Mutating an antibody Fv against a bacterial anti-sigma factor antagonist

Target, a bacterial anti-sigma factor antagonist: MFSMQLEPHGVVRLTGRLDASEADRAIDGLDAITGPVTLDCSNLEYISSAGLSVMLVTHRRLRAAGHALRLTNLQPRVRNVFTYAGLHRVLQIE

Starting Fv, numbered sequentially along each chain (H: heavy, L: light; target residues have no prefix): VH: EVKLHQSGAELVNPGASVKISCKAPGYDFRVQLMEWVKQRPGHGLEWIGEILPLLLYKNYNEKFKDKATFTADTSSNTAYMQLSSLTSDDSAVYYCAKMSYRYWGQGTTVTVSS VL: DIELTQSPSSMYASLGERVTITCKASQDVGGYLNWFQQKPGKSPKTLIYHADNLKDGVPSRFSGSGSGQDYSLIISSLEFEDMGIYYCLQESYTPMTFGGGTKLELK

Predicted starting complex, target first:
């Protein structure tokens, strides 16, 4: 189960499991935000390679528009998925 | 049990180009950085650069930006490095690696004839 | 570029000895430091990734420690198959850089 909750100032709170079944919906939801995006990942419990694709595609879109994508509050297990792929050198992870 | 399989050894003339392949089976190929490394005696190991196939993001060590060109074919899970304008300094073993270098290819020896 | 200085450059050790190899970075690399072993004619084999994580299938006599600029690879009790060259590698900043290596030989 996965949900996204838009909050003030371009913050999107991610909850649950972001996998292939949720990826297209997640991209569509993030595409609705035209400014900088901060992902609050405190309740994100799982991310698959399809979920990593969501982050990378959103990063490219925002960067092309001159805006940052920031990921915050990643739980240790989920953070490791990003760093084992080397994405700590590509994405802004705080 | 992810295995990286590189193309075979190359013996080439100065001024030529070679293209080294690195096959990385697995669903995650597109979203993981692939690293390229050069090793020769007396010069240690040198990071050439990396490619992220999904974004076609490429980051080259400045030392190699005019020597190496990265490409990737996501349909075959294969990354490529082309080395151009070869000289004897390019004679080395070249490796691909991924997943925080937990997986290394077997190496591809390039020998540039003198 | 971040320089990684390994010590010693070579050493002899006896079976059963505790071996410590160090890697000093010229800047803080945030724990993104890996250790790998290479035997003649073979590709590198990673032992430790991100400072202290033992790669699956690597014997538990290997361990890593350190943070910031100072890192160590430890072999708690040397075995014959541990002979080879050991390298550190930082993957925090590009260009990623390697230590000069430590050749470990049986006494």

All structures and outcomes below are computed predictions, and none comes from an experiment.

1. The first candidate adds H:E35F, H:L56Y and H:S100D to the starting Fv, our initial reference. H:Glu35 forms a salt bridge with Arg89, H:Leu56 has no steady contact, and H:Ser100 grazes Thr83 and Tyr84. The result is a large predicted loss. H:Tyr56 reaches Arg60 and H:Asp100 makes a backbone hydrogen bond with Tyr84, but H:Phe35 leaves Arg89. The lost charge pairing probably outweighs the additions.

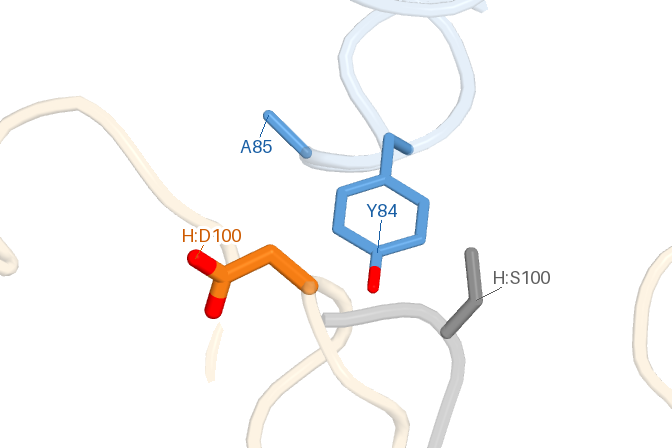
H:S100D near Tyr84 and Ala85, with the old binder laid onto the new pose, the old side chain gray, the new one orange and target residues blue. Dashes in these pictures mark polar contacts in a single prediction; the text follows the consensus of the predictions, so the two can differ.

2. H:Y57E and L:E91Y replace a tyrosine lying against Val90 and a glutamate that salt-bridges Arg89 and hydrogen-bonds through its backbone to His88 and Arg89. Predicted affinity increases greatly, making this the reference. H:Glu57 pairs with Arg63, while L:Tyr91 keeps the backbone bonds and rests against His88. Either mutation could be responsible, and Arg89 can perhaps spare a partner because H:Glu35 and H:Glu50 remain.

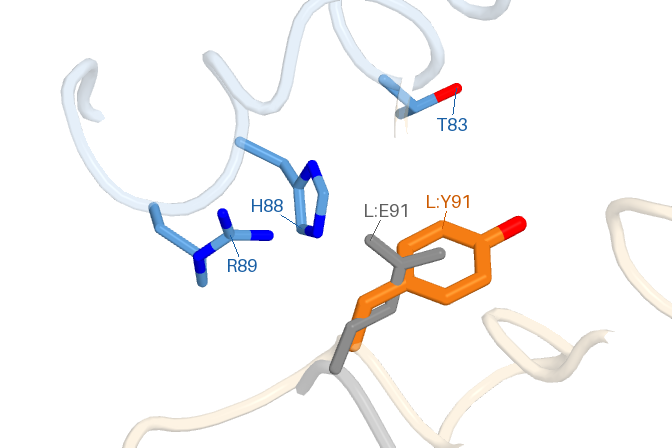
L:E91Y with Thr83, His88 and Arg89.

3. Next come H:L33E, H:L52N and H:R102V. H:Leu33 bonds backbone to backbone with Ala85 and touches Gly86, H:Leu52 nestles among Leu56, Leu87 and Val90, and H:Arg102 leans on Tyr84. The set is predicted to impair binding severely. No reliable pose emerges, though polar groups plausibly suit this hydrophobic patch poorly.

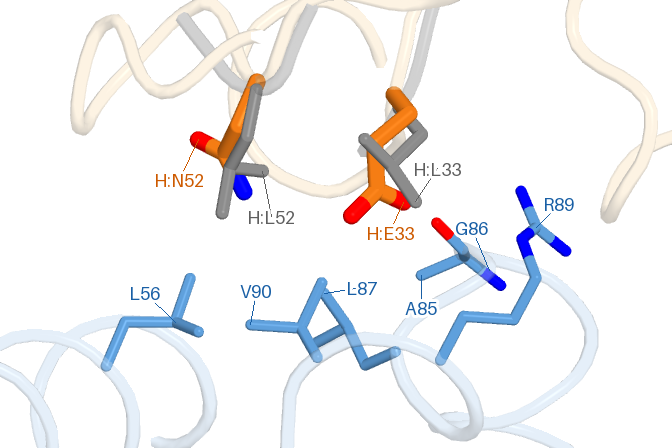
H:L33E and H:L52N laid onto the earlier pose, near Leu56, Ala85, Gly86, Leu87 and Val90.

4. H:D28A, H:E50Q and L:Y32W alter, respectively, a hydrogen bond partner of Ser49, a salt bridge partner of Arg89 and a ring against Thr83 and His88. This candidate is predicted to bind far more weakly and cannot be placed with confidence. Removing charge beside Arg89 is one possible cause, and the bulk of tryptophan another.

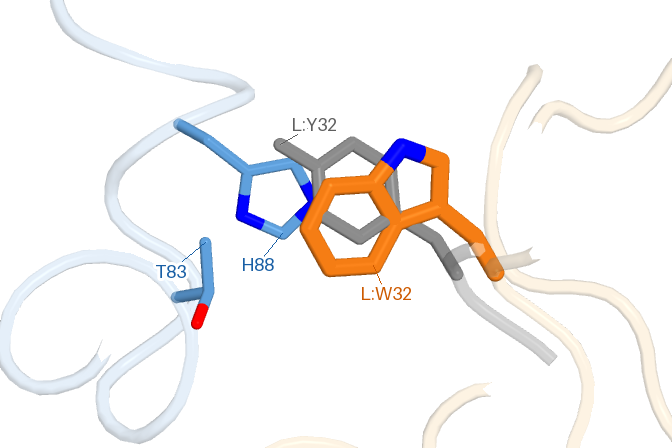
L:Y32W beside Thr83 and His88.

5. H:D28S, H:R102G and L:T94R change the aspartate bonded to Ser49, the arginine on Tyr84 and a threonine that skims Arg89. Predicted affinity decreases. H:Ser28 hardly reaches Ser49, H:Gly102 loses contact, and H:Ser100 gives up its hydrogen bonds to Tyr84. L:Arg94 bonds to the backbone of Arg89 but brings like charges together, which may add to the cost.

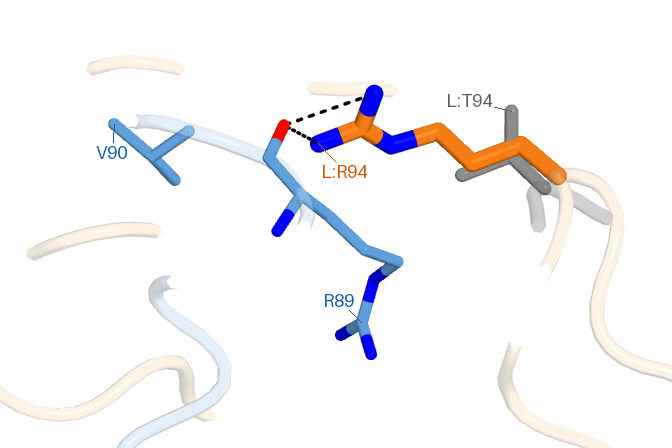
L:T94R near Arg89 and Val90.

6. H:L33I, L:S92L and L:M96L affect the leucine at Ala85 and Gly86, a serine brushing His88 and Arg89, and a methionine against Arg89. Together they are predicted to stabilize the complex, and the candidate becomes the reference. H:Ile33 retains its backbone bond and adds packing against Ala85, while both light-chain leucines keep their predecessors' contacts. A snugger nonpolar fit may help, even though H:Arg102 and L:His50 slip off Tyr84.

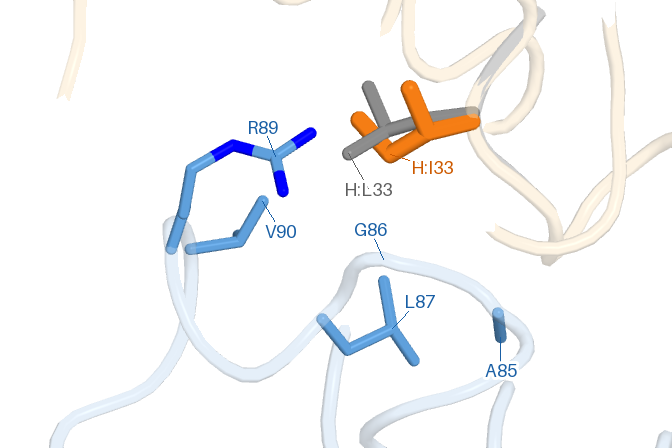
H:L33I with Ala85, Gly86 and Leu87.

7. This candidate carries H:M99K, L:Y32F and L:Y93K. H:Met99 touches Tyr84, L:Tyr32 covers Thr83 and His88, and L:Tyr93 has no lasting contact. Predicted affinity is essentially unchanged, so the reference stays. L:Phe32 keeps the same packing, suggesting that the hydroxyl is dispensable. H:Lys99 only grazes Tyr84, L:Lys93 only grazes Arg89, and the bond from H:Asp28 to Ser49 disappears.

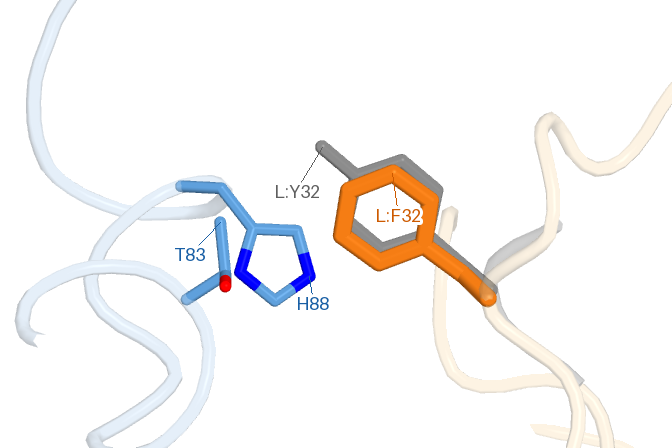
L:Y32F beside Thr83 and His88.

8. Consider H:L55Q, H:S100G and L:L96F. H:Leu55 lies against Leu56 and Arg60, H:Ser100 hydrogen-bonds to the backbone of Thr83 and Tyr84, and L:Leu96 contacts Arg89. A large predicted loss follows. Without a trustworthy pose, reduced hydrophobic contact, a floppier loop and crowding near Arg89 are all just possibilities.

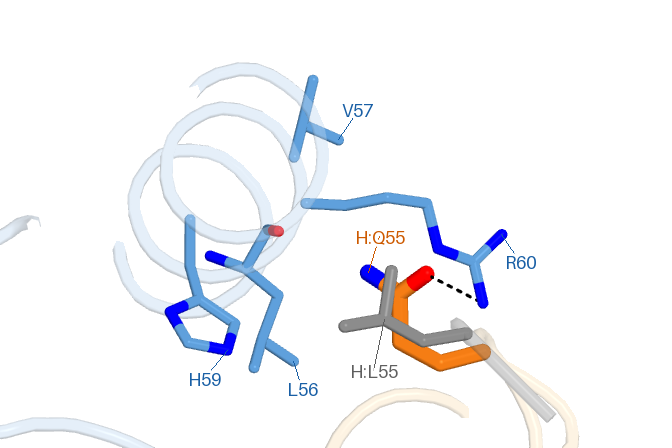
H:L55Q near Leu56, Val57, His59 and Arg60.

9. H:I33V, H:L52K and H:S100Y replace the isoleucine at Ala85 and Gly86, the leucine among Leu56, Leu87 and Val90, and the serine bonded to Thr83 and Tyr84. They are predicted to destabilize the complex greatly. The pose shifts: H:Val33 bonds to the backbone of Tyr84, H:Tyr100 reaches from Thr83 to Arg89, and H:Val31 leaves Ser49 and Leu52. H:Lys52 trades hydrophobic packing for a positive charge near Arg89, a likely penalty.

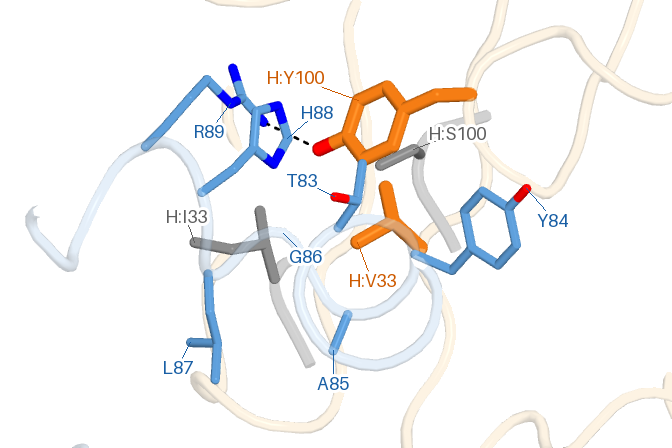
H:S100Y and H:I33V along the target stretch from Thr83 to Arg89.

10. H:Q32E, H:L56D and H:M99K change a glutamine against Ala85, a leucine without steady contact and the methionine on Tyr84. The candidate is predicted to bind more tightly and takes over as the reference. H:Glu32 still touches Ala85, H:Asp56 remains unengaged, H:Lys99 skims Tyr84, and H:Arg102 returns to that ring. These small contact changes do not clearly explain the gain.

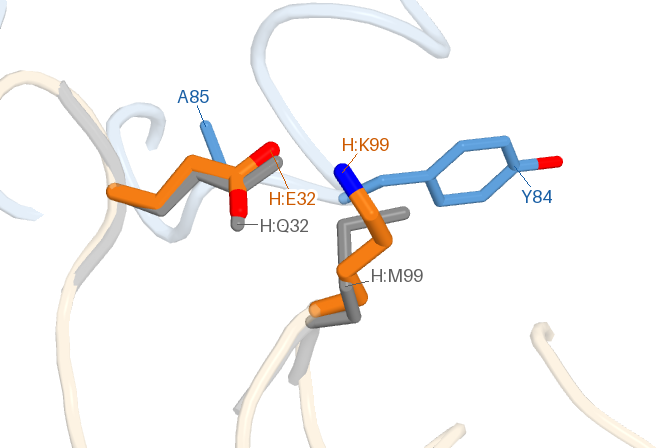
H:Q32E and H:M99K with Tyr84 and Ala85.

11. H:D28G, H:L52V and L:L96A shorten an aspartate now just brushing Ser49, the leucine in the hydrophobic patch and the leucine against Arg89. Predicted affinity decreases sharply. H:Gly28 still brushes Ser49, but H:Val52 scarcely reaches Leu56 and Val90, and L:Ala96 loses contact. The smaller side chains probably leave gaps in the interface.

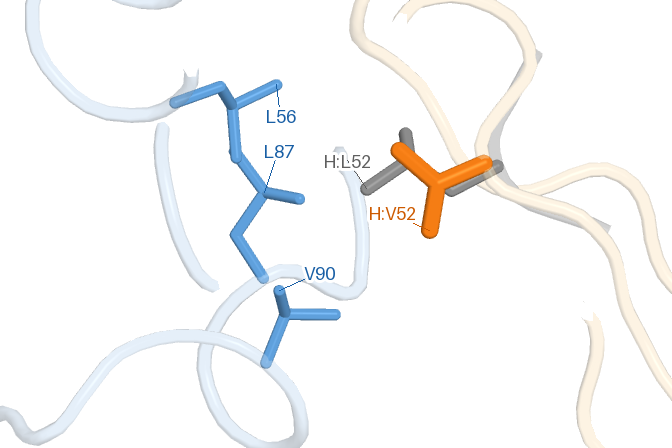
H:L52V facing Leu56, Leu87 and Val90.

12. The mutations here are H:Y27S, H:L54D and L:L92V. H:Leu54 sits against Ser53 and Leu56, whereas H:Tyr27 lightly touches Ser49 and L:Leu92 grazes His88 and Arg89. The outcome is a predicted loss. The glancing contacts persist, and H:Asp54 hydrogen-bonds to Ser53 while still touching Leu56. That bond may not repay the cost of stripping water from a carboxylate beside a leucine.

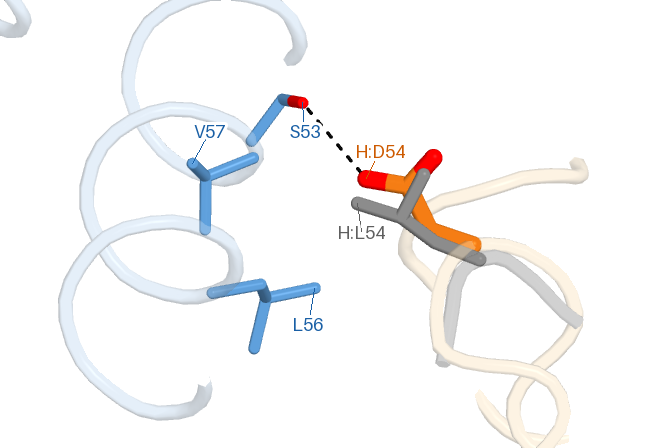
H:L54D with Ser53, Leu56 and Val57.

13. Of the residues replaced by H:Y101F, H:R102I and L:Y93K, only H:Arg102 has a steady contact, with Tyr84. The combination is predicted to improve binding and becomes the reference. H:Ile102 keeps that contact, H:Phe101 makes none, and L:Lys93 grazes Arg89. Isoleucine may offer the ring a better nonpolar surface, but its contribution is not isolated.

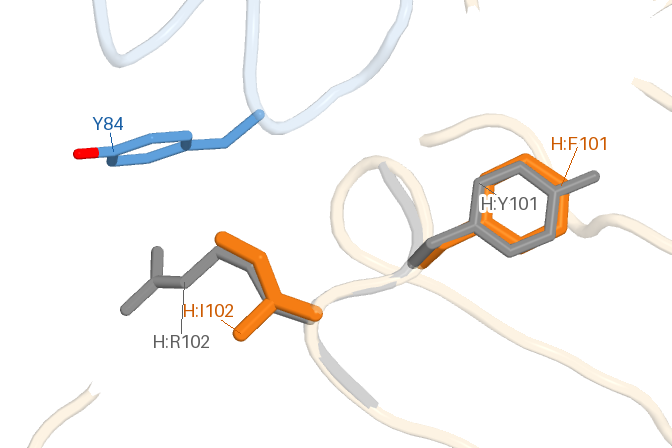
H:R102I and H:Y101F shown with Tyr84.

14. H:L54Y and H:L55Y replace neighboring leucines that both touch Leu56, with H:Leu54 also against Ser53 and H:Leu55 against Arg60. This candidate is predicted to bind more weakly. The rings extend to Val57 and His59, and H:Tyr55 bonds to the backbone of Leu56, but H:Tyr54 lacks the leucine's backbone bond to Arg60. The wider contact does not explain the loss; perhaps the rings fit less comfortably along this helix.

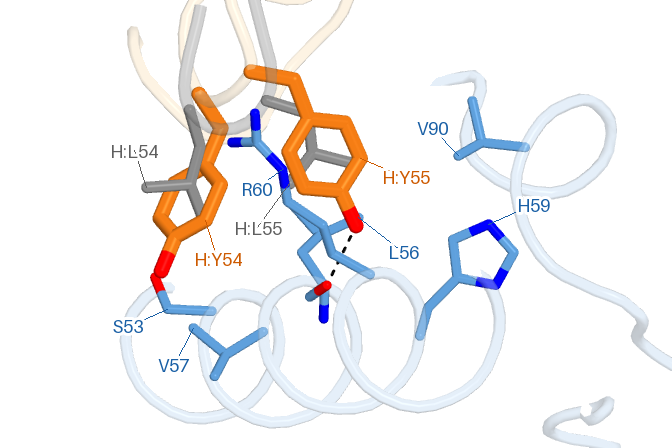
H:L55Y and H:L54Y near Ser53, Leu56, Val57, His59 and Arg60.

15. H:L52F, H:I102Y and L:L96R enlarge the residues contacting the hydrophobic patch, Tyr84 and Arg89, respectively. The predicted loss is large, and the pose is uncertain. Phenylalanine may overfill the space that leucine occupies, and L:Arg96 may repel Arg89.

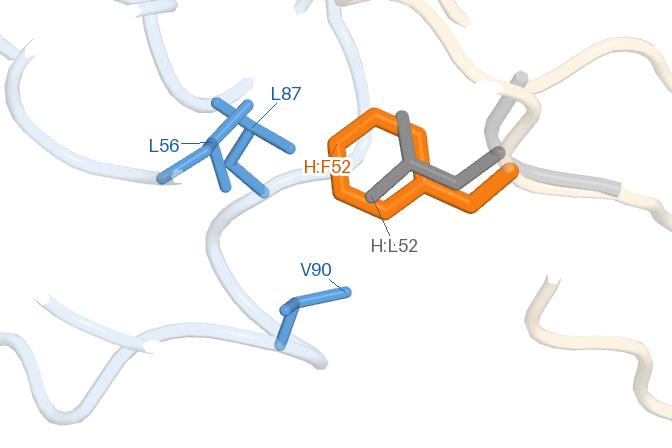
H:L52F with Leu56, Leu87 and Val90.

The best design overall is candidate 13, which is predicted to bind far more tightly than the start and has a confidently modelled interface. It carries H:Q32E, H:L33I, H:L56D, H:Y57E, H:M99K, H:Y101F, H:R102I, L:E91Y, L:S92L, L:Y93K and L:M96L.

Final sequence: VH: EVKLHQSGAELVNPGASVKISCKAPGYDFRVEIMEWVKQRPGHGLEWIGEILPLLDEKNYNEKFKDKATFTADTSSNTAYMQLSSLTSDDSAVYYCAKKSFIYWGQGTTVTVSS VL: DIELTQSPSSMYASLGERVTITCKASQDVGGYLNWFQQKPGKSPKTLIYHADNLKDGVPSRFSGSGSGQDYSLIISSLEFEDMGIYYCLQYLKTPLTFGGGTKLELK

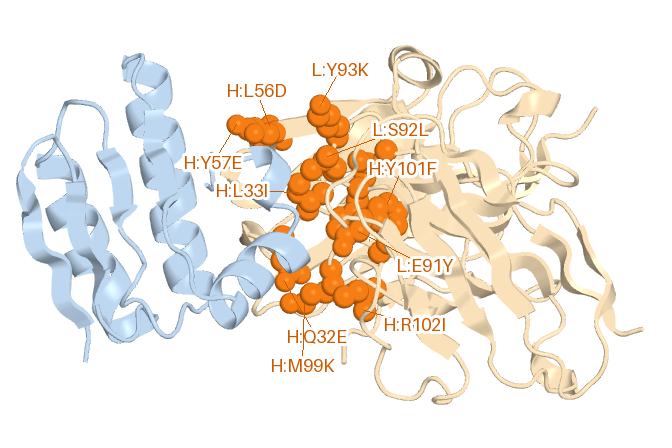
The whole final complex, with the target pale blue, the binder pale orange and side chains that differ from the start as orange spheres.

Since every candidate combines mutations, the preferences at single positions are inferences. For the surface formed by Leu56, Leu87 and Val90, the predictions favor aliphatic side chains: H:Val31, H:Leu52, H:Leu54 and H:Leu55. H:Leu52 looks especially demanding, as polar, charged, smaller and aromatic replacements all accompany large predicted losses.

At the target's arginines, the predictions favor acids, with H:Glu35 and H:Glu50 at Arg89 and H:Glu57 at Arg63, plus the medium-sized, nonpolar L:Leu96 against Arg89. From Thr83 to His88, they favor aromatic contact from L:Tyr32, L:Tyr49 and L:Tyr91, aliphatic contact from H:Ile33 and H:Ile102, and a small H:Ser100 bonded to the target backbone. H:Asp28 also seems worth keeping for Ser49.

The predictions argue against pressing positive charge close to Arg89, removing its heavy-chain acid partners, or swapping the leucines around Leu56 for polar or bulky residues, even when the swap adds a hydrogen bond.